Designing a minibinder against a rhodanese domain protein

The target is a rhodanese domain-containing protein from Pseudomonadota. Its site combines helices bearing both hydrophobic and charged side chains with loops, one of them rich in glycine.

Target sequence: MELSFEERVAEAKAQVSAVSPHEASQTRQSNPEVLFIDPRDAESIEKTTGIIPGALNVALSTLSSEEDNALPNELADRTRSIIAACQGGPMGALAAYALKKRGYENVRFMDGGTQAWLEAGFETVR

Starting binder, 65 residues: STEEELARYRAIRERVAEEDPGLKRRMERVGLRIDPSPEAVARYLSRAADYLDYLIQEREAELRR

Co-folded model of the target and the binder:
Amino acid sequence: MELSFEERVAEAKAQVSAVSPHEASQTRQSNPEVLFIDPRDAESIEKTTGIIPGALNVALSTLSSEEDNALPNELADRTRSIIAACQGGPMGALAAYALKKRGYENVRFMDGGTQAWLEAGFETVR
Amino acid sequence: STEEELARYRAIRERVAEEDPGLKRRMERVGLRIDPSPEAVARYLSRAADYLDYLIQEREAELRR
């Protein structure tokens, strides 16, 4: 039985906490060890909003894979604070939940994604 | 086929990234009662882009199997 995209997002949001763009920015100022990740396809990042400076682009398909795929070294510590941010919010929630299912303890997603980040006055890069 | 679906989703993603007028028109019909702000339109299009990105990644994963 296959869940719809909306059902998968709702499930993820029930399991992971959200932060606003202002909360995410404040978190990085207070804790330089926090890792921002972006689960989008690189083409989407380039063609739309860009990516939050310093964020690691790690495709959702890699995070969700049932196979034993090597994750980037930046994700080696499963206790690291992680904030997942996509363009609009939904894929960030899916990414955070995928990491939680892999045993990551401190994962959140940024509500509204990079679109909301830009609206809050913060910058992205391409 | 999976290849055909992937091509279709990529084409739709391109149109959404270019602010597809059909998507905007549907939002305007719903929002004409509440005159949607440019930010509300941008937020809607951003969620649509995420959905399309999700579909493309799903289809690419199927091709790798």
């Amino acid at each position: 039985m296959e869940l719809s995209f909306e059902e998968r997002v709702a499930e993820a949001k029930a399991q992971v906490s959200a932060v606003s763009p202002h909360e995410a920015s404040q978190t990085r100022q207070s804790n330089p060890e926090v890792l921002f990740i972006d689960p989008r396809d690189a083409e989407s990042i380039e063609k739309t909003t860009g990516i939050i400076p310093g964020a690691l682009n790690v495709a959702l398909s890699t995070l969700s894979s049932e196979e034993d795929n090597a994750l980037p070294n930046e994700l080696a510590d499963r206790t690291r604070s992680i904030i997942a941010a996509c363009q609009g919010g939904p894929m960030g929630a899916l990414a955070a939940y995928a990491l939680k299912k892999r045993g990551y303890e401190n994962v959140r997603f940024m509500d509204g994604g990079t679109q909301a980040w830009l609206e809050a006055g913060f910058e992205t890069v391409r | 086929s999976t290849e055909e679906e992937l091509a279709r989703y990529r084409a739709i993603r391109e149109r959404v990234a270019e602010e597809d007028p059909g998507l905007k028109r549907r939002m305007e019909r719903v929002g004409l009662r509440i005159d949607p702000s440019p930010e509300a339109v941008a937020r809607y299009l951003s969620r649509a882009a995420d959905y399309l990105d999700y579909l493309i990644q799903e289809r690419e994963a199927e091709l790798r199997r």

Every structure and binding effect here is predicted by computer, not measured in a laboratory. Each mutant carries replacements in the binder and is compared with the running best, initially the starting design.

True or false: S46->N, in the binder's second helix, would outperform the running best.

Result: False, it is predicted to underperform. Serine hydrogen-bonds to target Q87 and rests against it and Q115. With asparagine, no reliable binding arrangement emerges, so the space may be too snug for it.

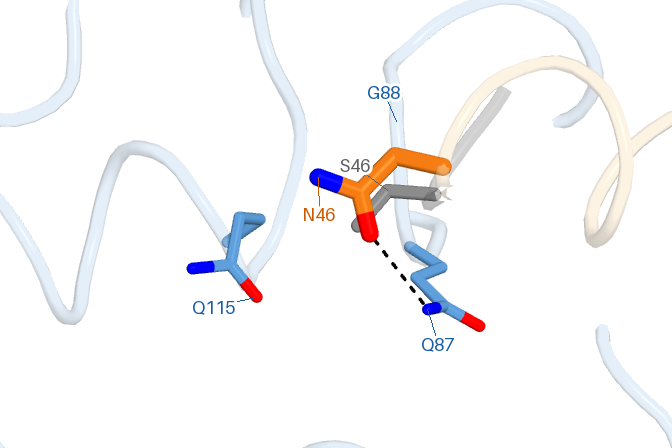
S46->N near target Q87, G88 and Q115, with the old side chain gray, the new one orange and target residues blue. Each close-up shows one of several predicted models, with close polar atoms joined by dashes; a bond that most other predictions lack is treated as absent in the text.

Does E39->R, in the second helix, weaken the interaction?

Result: No, the predicted interaction tightens, and R39 is kept. Both side chains lie against target E119, so exchanging a negative charge for a positive one plausibly turns repulsion into attraction.

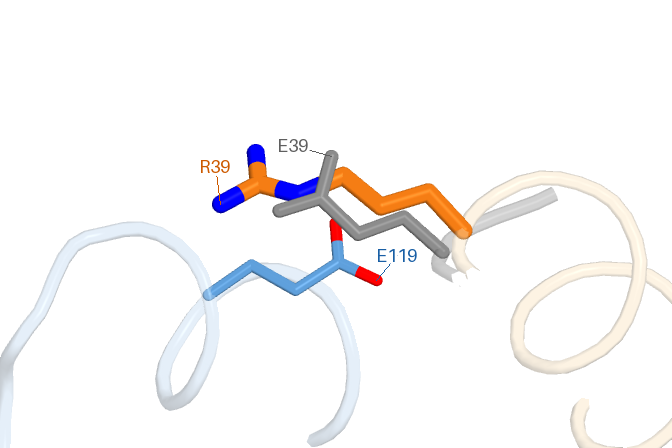
E39->R beside target E119.

What is the effect of R39->K with Q57->Y, both in the second helix?

Result: Negative, and strongly so in the prediction. The mutant finds no dependable placement. Lysine preserves the charge near target E119, while tyrosine removes an amide that hydrogen-bonds to the backbone of target P39, L60 and S61. That makes tyrosine the likelier cause, though neither is tested alone.

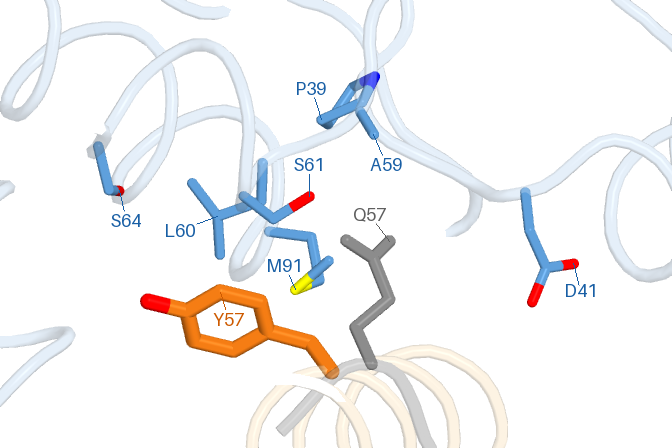
Q57->Y among target P39, D41, A59, L60, S61 and M91.

Is there any binding benefit from A42->N with R43->K, in the second helix?

Result: None, the pair is a predicted liability. Asparagine settles against target Q115, which alanine only grazes. But lysine loses arginine's salt bridge to target E119 and its contact with A116, and binder S46 loses its hydrogen bond. These losses may outweigh the gain.

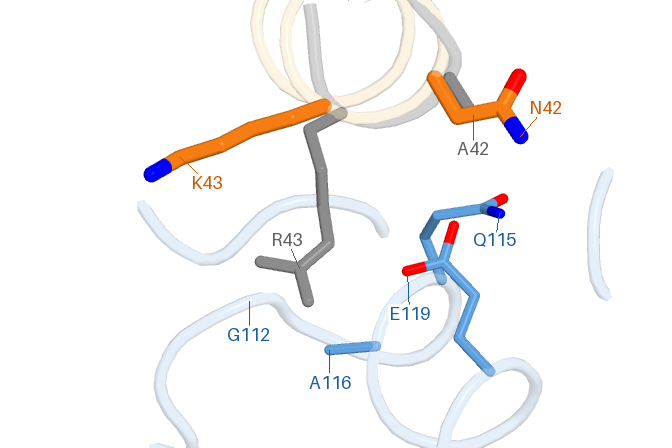
A42->N and R43->K near target Q115, A116 and E119.

Would you say the binder attaches better after D53->K, in the second helix?

Result: No, it is predicted to attach far less well, with no trustworthy pose. Aspartate sits near the like-charged target D41, but it also hydrogen-bonds to that residue's backbone and to target S44. This short acceptor apparently matters more than the charge clash.

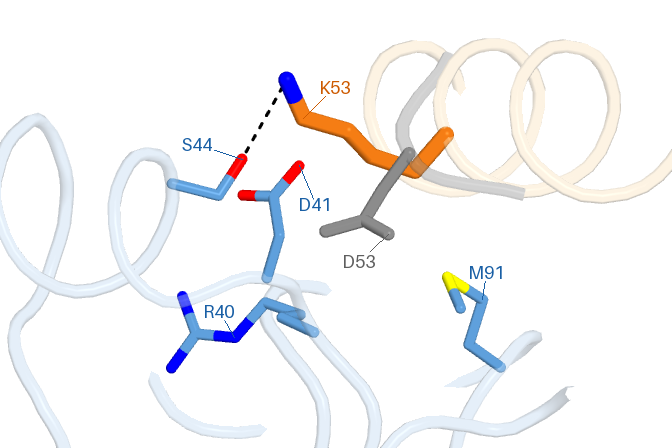
D53->K among target R40, D41, S44 and M91.

Is the mutant with R43->W and Q57->Y worse at binding than the running best?

Result: Yes, it is computed to be far worse, and its placement is uncertain. Aromatic rings displace both the arginine that pairs with target E119 and the glutamine that bonds to target backbone. Either loss could be responsible.

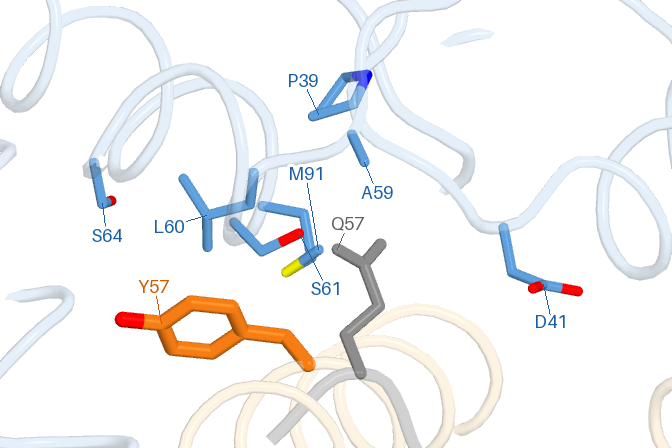
Q57->Y near target P39, D41, L60 and S61.

True or false: A17->H in the first helix, with R47->Y in the second, would outperform the running best.

Result: True, it is predicted to do better, and both are carried forward. Where alanine hardly reaches the target, histidine meets target E43, S44, K47 and T48 and hydrogen-bonds to S44. Tyrosine keeps arginine's contact with target P90 and adds F5, a natural partner for a ring. Either or both may supply the gain.

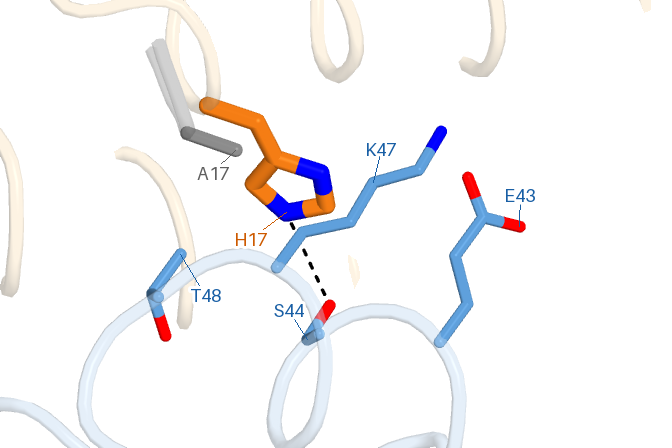
A17->H beside target E43, S44, K47 and T48.

Does V30->R in the first helix, with I34->K in the connecting loop, weaken the interaction?

Result: No, the modelled interaction tightens, and both stay. Neither position holds a lasting contact with the target before or after, so the contacts do not explain this.

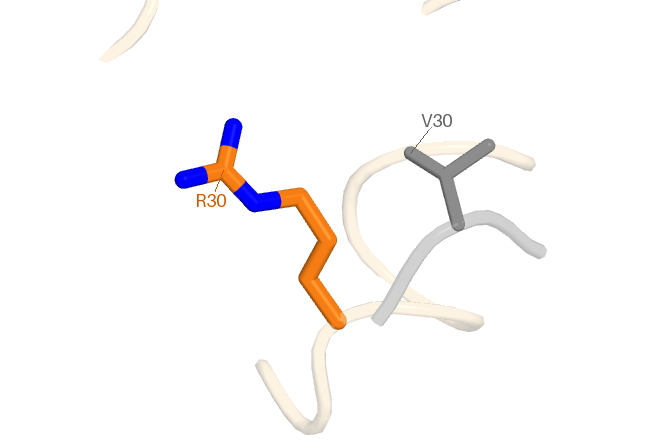
V30->R, with the old binder laid onto the new pose and no target residue near enough to draw.

What is the effect of P38->A, in the second helix?

Result: Positive, by prediction, and A38 joins the running best. Neither residue engages the target. Elsewhere, binder D20 gains contact with target T48 and a hydrogen bond to Q87, while binder R39 loses a salt bridge to target E119. Alanine may subtly adjust how the helices sit.

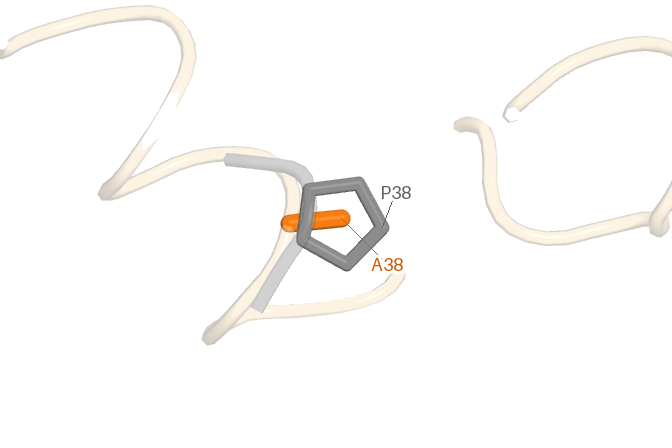
P38->A, with no target residue near enough to draw.

Any benefit from D50->Y with Q57->W, both in the second helix?

Result: None, the predicted cost is large, and no convincing complex forms. Aspartate tucks against target C86, P90 and M91 and accepts backbone hydrogen bonds from Q87 and G88. Large rings probably fit neither this niche nor glutamine's, though their effects cannot be separated.

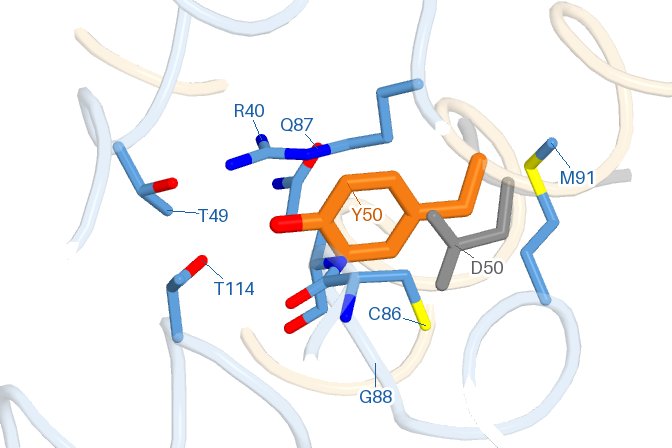
D50->Y near target R40, C86, Q87, G88 and M91, with the mutant laid onto the earlier design's pose.

Could you say whether the binder attaches better after R39->E?

Result: No, it is expected to attach less well. Glutamate again puts a negative charge near target E119, consistent with repulsion. Binder R43 also stops packing against target A116 and E119, and binder K24 loses a hydrogen bond to target Q115.

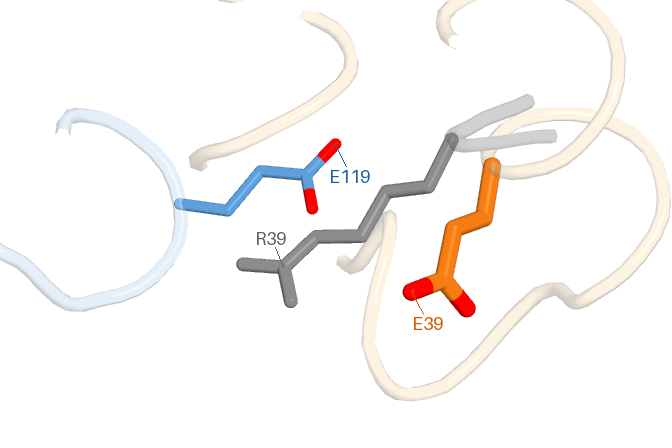
R39->E beside target E119.

Is the mutant with H17->R and Q57->D worse at binding than the running best?

Result: Yes, far worse in the prediction. Arginine gains a salt bridge to target E43, but leaves T48 and approaches the positive K47. The shorter aspartate bonds to target S61 but loses glutamine's bonds to P39, L60 and D41. Binder D53 also loses its bond to the target backbone. A new salt bridge seems poor compensation for this network.

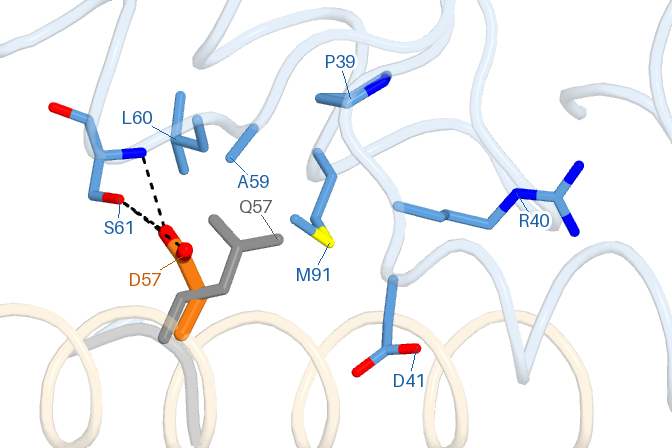
Q57->D among target P39, D41, A59, L60 and S61.

True or false: Y54->F, in the second helix, would outperform the running best.

Result: False, the two are predicted to tie, so tyrosine stays. Both rings nestle against target F5, L60 and L94. The hydrogen bond to target R8 disappears, but phenylalanine touches that residue and binder E58 forms a salt bridge with it. The hydroxyl appears dispensable.

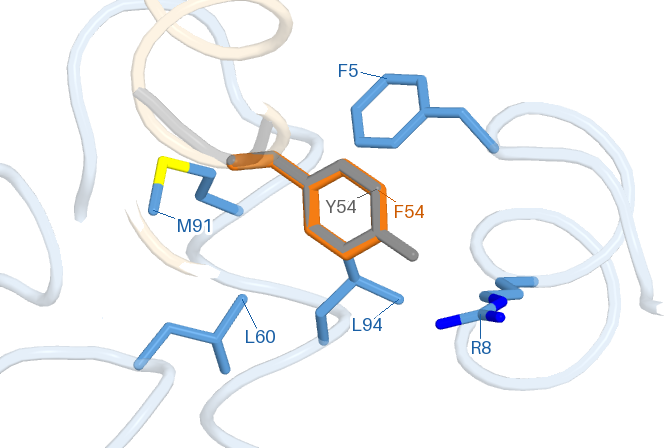
Y54->F among target F5, R8, L60 and L94.

Does R39->M weaken the interaction?

Result: Yes, it weakens the predicted interaction. Methionine still touches target E119 but has no charge, and binder R43 again loses packing against target A116 and E119. Removing repulsion seems insufficient to match arginine.

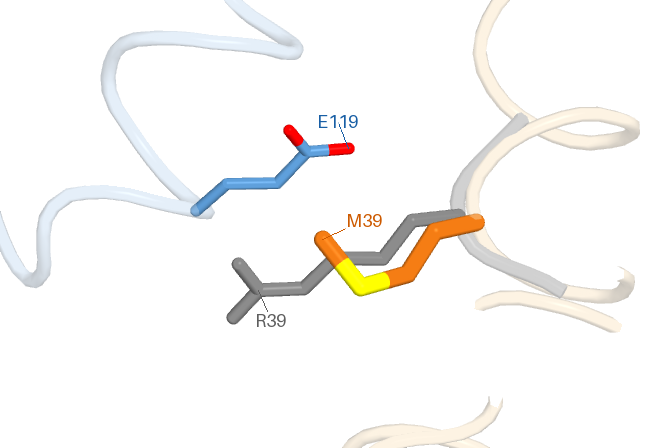
R39->M beside target E119.

What is the effect of D50->H with Y51->Q, in the second helix?

Result: Negative, by a large predicted margin, with no reliable pose. Histidine removes the carboxylate that meets the target's Q87 and G88 backbone, and glutamine removes a ring lying against target F5. Both losses may contribute.

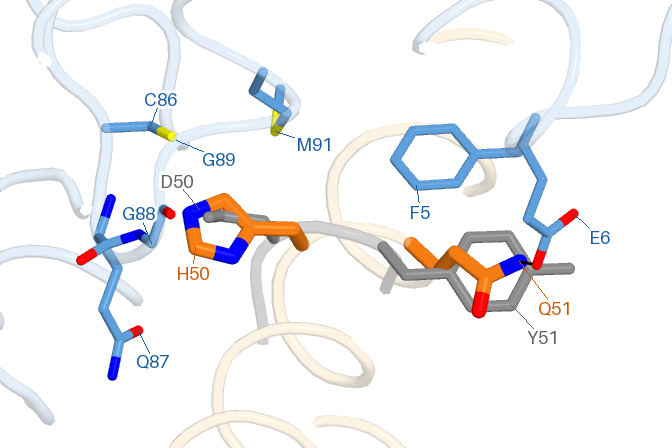
D50->H and Y51->Q near target F5, C86, Q87, G88 and M91.

Any benefit from P21->Q in the first helix with A49->S in the second?

Result: No predicted benefit and no harm, so neither is kept. The original residues only brush the target, whereas glutamine hydrogen-bonds to the backbone of target K47 and serine to target Q87. However, binder D20 loses its bond to target Q87 and binder S46 its contact with target Q115, perhaps cancelling the gains.

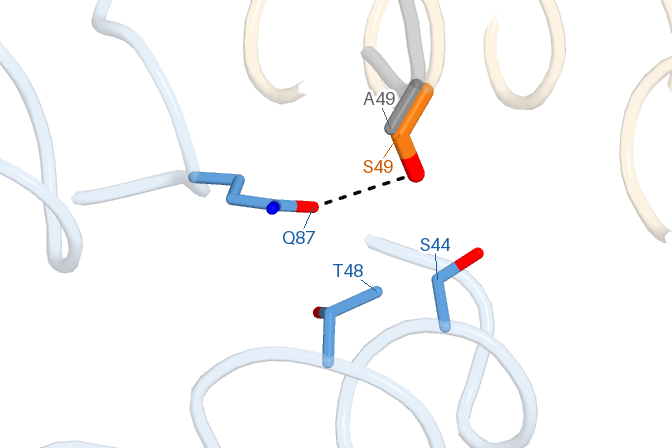
A49->S near target S44, T48 and Q87.

The best design overall carries A17->H, V30->R, I34->K, P38->A, E39->R and R47->Y. It is predicted to bind far better than the start, through a confidently modelled interface.

Final binder: STEEELARYRAIRERVHEEDPGLKRRMERRGLRKDPSARAVARYLSYAADYLDYLIQEREAELRR

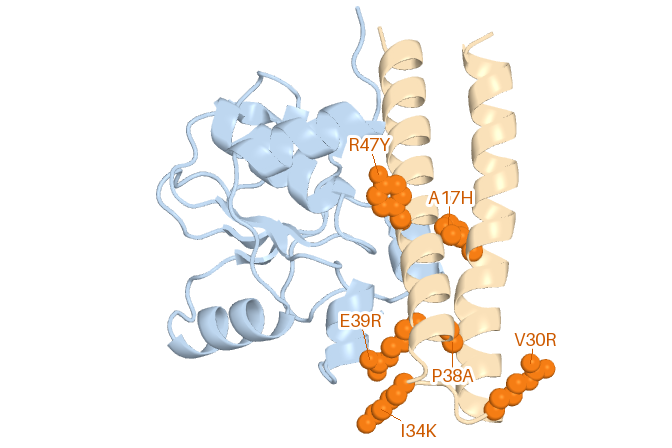
The final complex, with the target pale blue, the binder pale orange and side chains that differ from the start as orange spheres.

What does this target want? The predictions favor compact polar side chains along the binder's second helix: S46 against target Q87, D50 against the backbone of the target's glycine-rich loop, D53 by target D41 and S44, and Q57 reaching the backbone of target P39, L60 and S61. They favor binder rings at 47, 51 and 54 around target F5, with tyrosine or phenylalanine serving at 54, and arginines at 39 and 43 facing target E119. The first helix adds H17 beside target S44. The evidence for binder positions 17, 43, 47, 50, 51 and 57 comes from paired replacements and is less certain.

The predictions argue against enlarging binder S46, reversing the charge of binder D53, placing glutamate or methionine at 39, and putting rings at 50 or 57. An added hydrogen bond or salt bridge offers no assured gain when existing contacts are lost with it.